Interviewer: What surface does this nanobody cover?

Designer: It covers a helical face of the target, known as Coil containing protein, with a mix of charged, polar and hydrophobic side chains. Every structure and outcome here is a computed prediction, with no binding measured.

Interviewer: The target sequence is: MEILSEEVLKRLELAEICKIRKALNKFIARLRREFRKYQCNKVDEKYYKKHLWYSTVVDQHINHKLRHSA

The starting nanobody is: QVQLVESGGGLVQAGGSLRLSCAASGFTITNSTVWWYRQAPGKEREWVAAILVRRGTTWYADSVKGRFTISRDNAKNTVYLQMNSLKPEDTAVYYCNVVDANLGSPEDEYWGQGTQVTVSA

Structure prediction before any mutation:
Amino acid sequence: MEILSEEVLKRLELAEICKIRKALNKFIARLRREFRKYQCNKVDEKYYKKHLWYSTVVDQHINHKLRHSA
Amino acid sequence: QVQLVESGGGLVQAGGSLRLSCAASGFTITNSTVWWYRQAPGKEREWVAAILVRRGTTWYADSVKGRFTISRDNAKNTVYLQMNSLKPEDTAVYYCNVVDANLGSPEDEYWGQGTQVTVSA
């Protein structure tokens, strides 16, 4: 899945970031099922770990926009 | 200041047990994913176990499944790796790594000193 930079995320509207989070959560759930099934043999753990990290970045930007909606 | 400290390594005979700790300070580990890796001399670093701390969801490599258990203590901001039925092939330096936006991208490969585990025959 494409990983957007923090600069791009800052420029997006809240509704767009929420769509990204929804799509990212579905993608992570797929990666998690593969990781559990193949015990990292079929899924690069760095790739899975990168998307887990990206999910925390996306959540921070959503929370920032919710607090800073002026 | 954000810090991660591994501890609990040592020398143990085959069949023995050790508990490793990964203690976080400067941020709350509850929303993080914690990963344990190990590296034996002359070998590539390999993944051992992981936990989604908030949910308590765990994963294990085949080589340690059934022998190792990862757990958490949110009050102490710490994740543990309980290692039972240790074998000489578990001998390695063990590292924890945390996946959290506050710690930078995993691709930066920031690793602590780790903690040495030595299992004698």

Numbering runs sequentially along each chain, with no antibody scheme. What does D100→E + N102→D do in the binder's CDR3?

Designer: The starting design has no reliable placement on the target, so neither residue has assignable contacts. The pair is predicted to diminish binding. The variant is also unplaced, leaving no structural explanation, and the start remains the current lead.

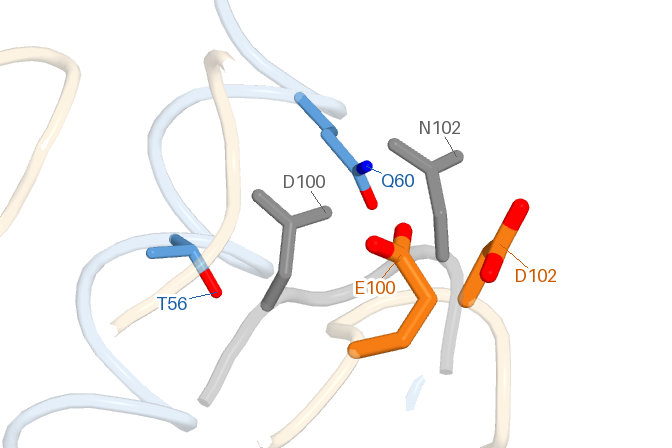
D100→E + N102→D near target T56 and Q60, with old side chains gray, new ones orange and target residues blue. These views use one predicted model apiece and draw its polar contacts as dashes; the text follows the consensus of the predictions, so the two can differ.

Interviewer: And R54→F + T58→D, in CDR2?

Designer: Again the old residues have no defined partners. This design is predicted to boost binding and becomes the current lead. F54 rests against target D59, while binder D58 makes no lasting contact. Lowering the binder's positive charge may suit this basic target, but neither mutation is tested alone.

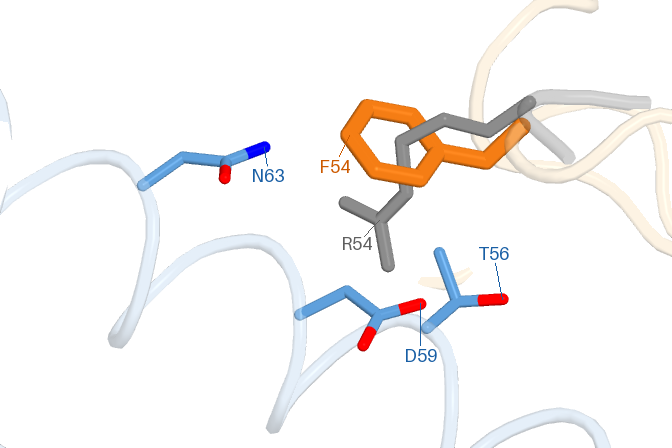
R54→F with target T56, D59 and N63, the old binder superimposed on the new pose.

Interviewer: What about A101→Y + E109→Y?

Designer: In CDR3, A101 lies against target T56, and E109 forms salt bridges with target K46 and K49. Predicted binding diminishes sharply, and the binder loses its defined position. Crowding, lost charge pairing or both could be responsible.

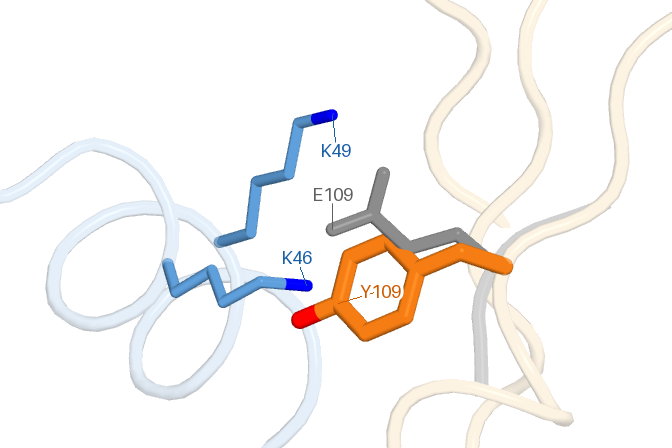
E109→Y with target K46 and K49, the variant superimposed on the earlier pose.

Interviewer: How does R55→Y + P106→F fare?

Designer: R55 in CDR2 hydrogen-bonds to target N25 and pairs with target D59, while P106 in CDR3 sits against target K50 and W53. The mutations are predicted to diminish binding greatly. No dependable placement remains, perhaps because tyrosine cannot replace the salt bridge or phenylalanine disturbs a loop shaped by proline.

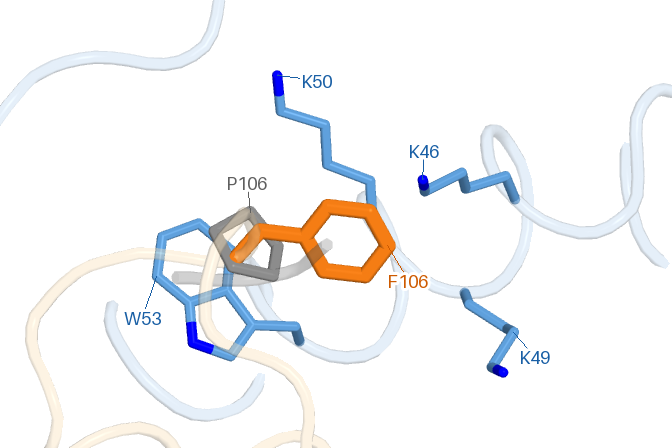
P106→F with target K46, K49, K50 and W53.

Interviewer: What happens with W59→D in CDR2?

Designer: The tryptophan touches target R32, Y48 and L52, and hydrogen-bonds to that tyrosine. Replacing it is predicted to boost binding greatly, making this the current lead. Binder D59 forms salt bridges with target R32 and R36. The framework joins in: W47 meets target Q39, while binder D62 and the Y60 backbone engage target R36. A small acid probably suits these arginines better than a bulky ring, and may let its neighbours approach.

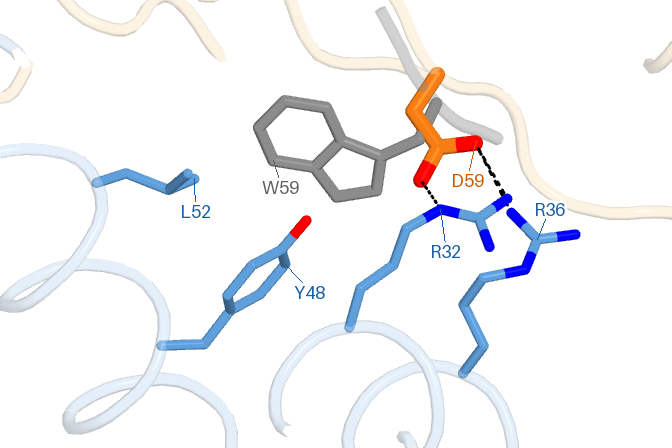
W59→D with target R32, R36, Y48 and L52.

Interviewer: And D59→Q + D100→N?

Designer: Binder D59 holds those arginines, and D100 has a backbone hydrogen bond to target W53. Swapping both acids for amides is predicted to diminish binding. Q59 hydrogen-bonds to target Y48 and the backbone of target R32, but makes no salt bridges, and N100 only grazes target W53. Binder Y60 also loses its bond to target R36. Neutral hydrogen bonds seem a poor substitute for charge pairing, though either mutation could contribute.

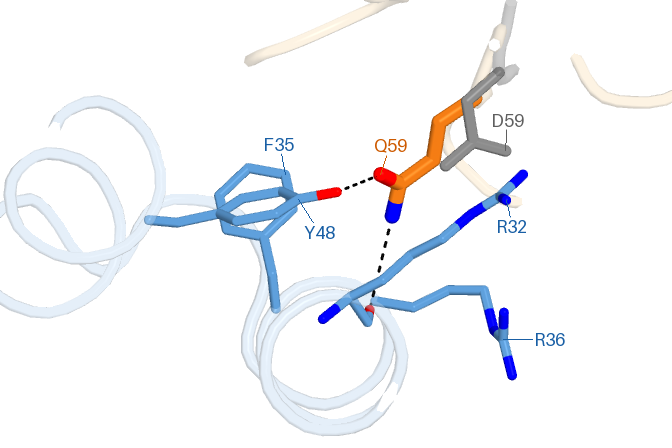
D59→Q with target R32, F35, R36 and Y48.

Interviewer: What does N31→Y do in CDR1?

Designer: N31 hydrogen-bonds to target Q60. Predicted binding is essentially unchanged, so the current lead stays. Y31 lies along target D59 and Q60, hydrogen-bonds to target N63, and bonds through its backbone to target T56. These contacts may only compensate for the bond given up.

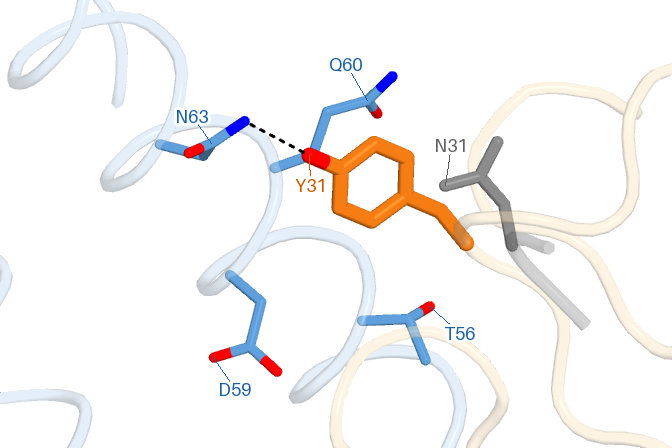
N31→Y with target T56, D59, Q60 and N63.

Interviewer: And T33→L, in the same loop?

Designer: T33 just brushes target L52 and W53. The mutation leaves predicted binding about level and is not adopted. Leucine reaches target K49 and L52, while binder W35 trades target L52 for E45, so the packing may be redistributed with little net gain.

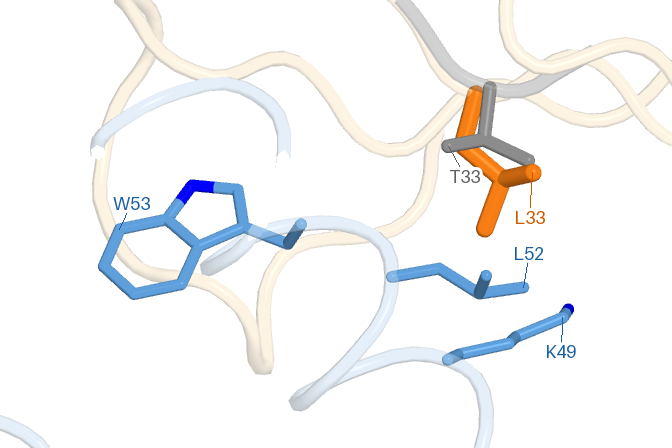
T33→L with target K49, L52 and W53.

Interviewer: What comes of L52→Y + E109→H?

Designer: The binder's L52, in CDR2, lightly touches target L52, S55 and T56, and binder E109 pairs with target K49. Binding is predicted to diminish steeply, with no trustworthy pose left. Losing the salt bridge is a plausible cause, although the larger ring could also interfere.

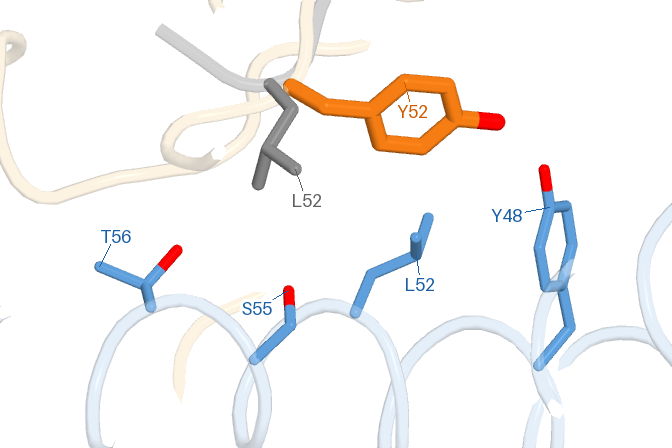
L52→Y with target Y48, L52, S55 and T56, the variant superimposed on the earlier pose.

Interviewer: And L52→Y + P106→G?

Designer: Binder L52 starts with the same light contacts, and P106 rests on target K50 and W53. This pair is predicted to diminish binding, though the pose survives. Y52 hydrogen-bonds to target Y48 and meets target L52, while glycine scarcely reaches the proline's partners. Lost proline packing and stiffness may be the cost. Since tyrosine can be accommodated here, suspicion in the previous design leans toward E109→H.

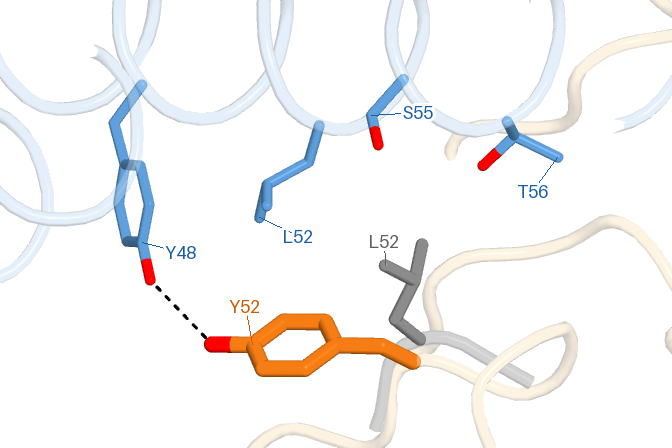
L52→Y with target Y48, L52, S55 and T56.

Interviewer: How about F54→S + D59→W?

Designer: F54 covers target D59 and N63, while the binder's own D59 bridges to target R32 and R36. The combination is predicted to diminish binding severely, and the binder no longer settles in place. It removes both aromatic packing and charge pairing, so their shares cannot be separated.

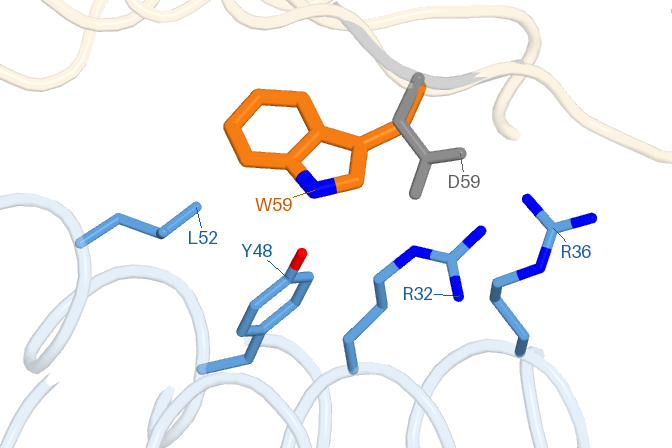
D59→W with target R32, R36, Y48 and L52, the variant superimposed on the earlier pose.

Interviewer: What about N31→Y + T33→L?

Designer: In the current lead, N31 still bonds to target Q60, and T33 skims target L52 and W53. Together the mutations are predicted to boost binding, and both are carried forward. Each makes the contacts it makes alone, and binder W47 now also leans on target R36. Two individually negligible gains may add up, but the contacts do not fully explain it.

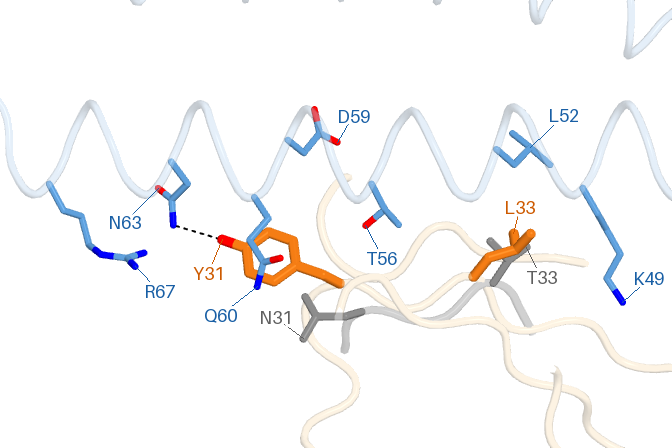
N31→Y + T33→L with target K49, L52, T56, D59, Q60, N63 and R67.

Interviewer: What does D59→G do?

Designer: Binder D59 is still paired with target R32 and R36. Removing its side chain is predicted to diminish binding greatly. Glycine has no stable contact, binder W47 and Y60 let go of target R36, and binder W35 leaves target F35. This single mutation suggests that the aspartate anchors the surrounding interface, and that simply making room is not enough.

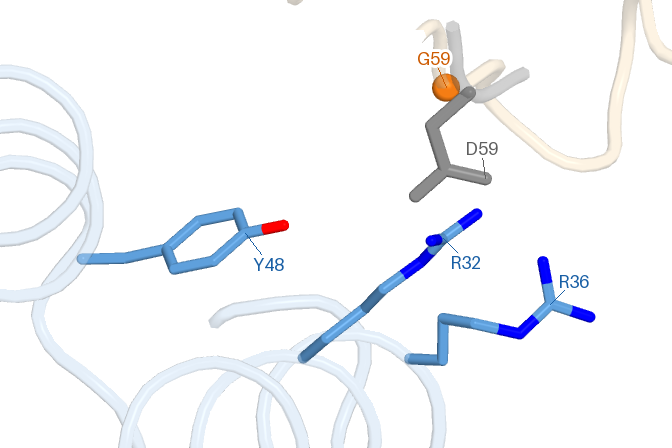
D59→G with target R32, R36 and Y48.

Interviewer: And W35→V + N102→T?

Designer: W35 in CDR1 spans target F35, E45, Y48 and K49, and N102 in CDR3 hydrogen-bonds to target Q60. Modelled binding diminishes. Valine hardly reaches target K49, and threonine keeps only a glancing contact with target Q60. Both replacements are probably too short, and either could account for the loss.

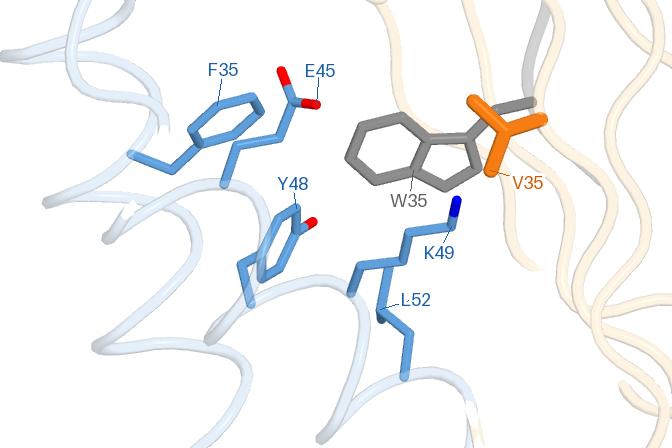
W35→V with target F35, E45, Y48, K49 and L52.

Interviewer: How does S32→T + F54→M turn out?

Designer: S32 in CDR1 grazes target T56, and F54 lies over target D59 and N63. The prediction is diminished binding. T32 remains marginal, M54 only brushes target N63, and binder Y31 loses its backbone bond to target T56. A flat ring may cover this patch better than a flexible chain, though threonine could also be nudging CDR1.

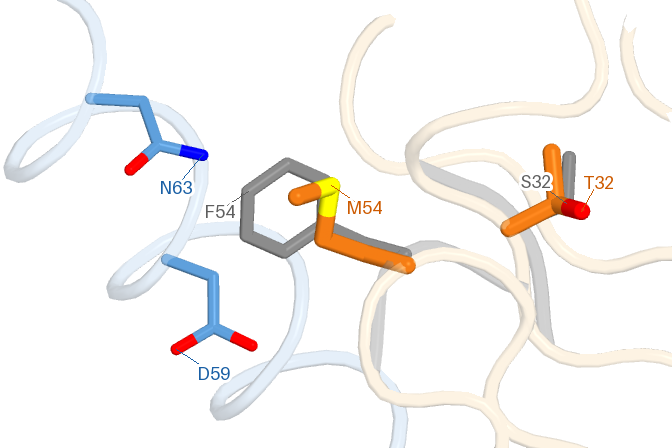
S32→T + F54→M with target D59 and N63.

Interviewer: And L33→F?

Designer: L33 fits against target K49 and L52. Phenylalanine is predicted to diminish binding substantially. The ring meets target L52 and T56 instead. Despite some new contacts elsewhere, binder Y31 loses its bond to target T56 and its packing against target D59, and binder W35 leaves target E45. The extra bulk probably displaces these neighbours.

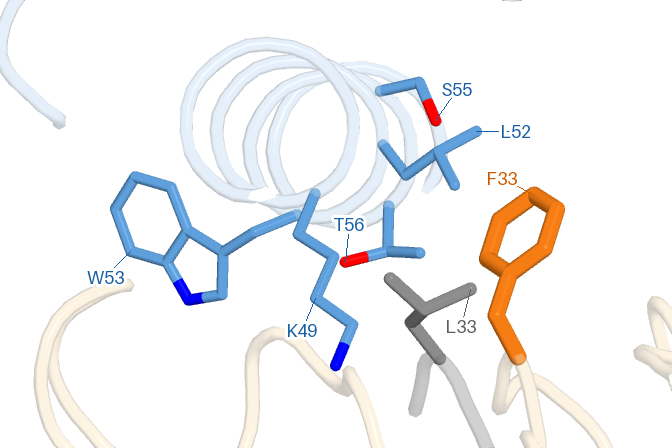
L33→F with target K49, L52, W53, S55 and T56.

Interviewer: Which design is best overall?

Designer: The one carrying N31→Y + T33→L + R54→F + T58→D + W59→D. It has a confidently modelled interface and is predicted to bind far better than the start.

Its sequence is: QVQLVESGGGLVQAGGSLRLSCAASGFTITYSLVWWYRQAPGKEREWVAAILVFRGTDDYADSVKGRFTISRDNAKNTVYLQMNSLKPEDTAVYYCNVVDANLGSPEDEYWGQGTQVTVSA

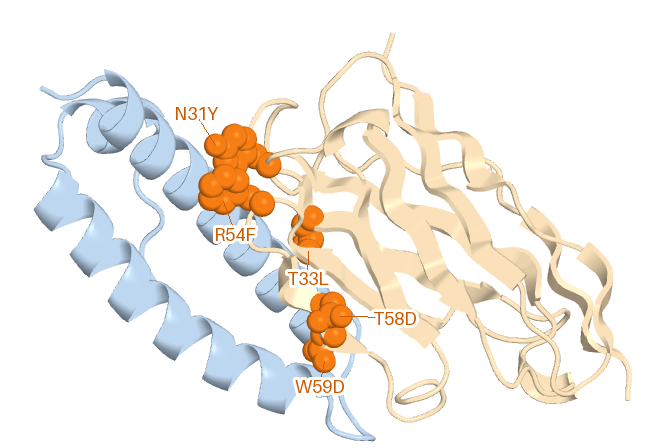
The final complex, with the target pale blue, the binder pale orange and side chains that differ from the start as orange spheres.

Interviewer: So what does this target want from a binder?

Designer: The predictions most clearly favor aspartate at binder position 59, facing target R32 and R36. They also favor binder Y31 and L33 together, a ring along target D59 and Q60 and a medium aliphatic side chain against target K49 and L52.

With less certainty, because the evidence comes from paired mutations, they favor the binder's aromatic W35 and F54, its P106 against target W53, its R55 opposite target D59, and its E109 opposite target K49. They disfavor removing those complementary charges, shrinking those packing residues, or putting a ring as bulky as phenylalanine at binder position 33.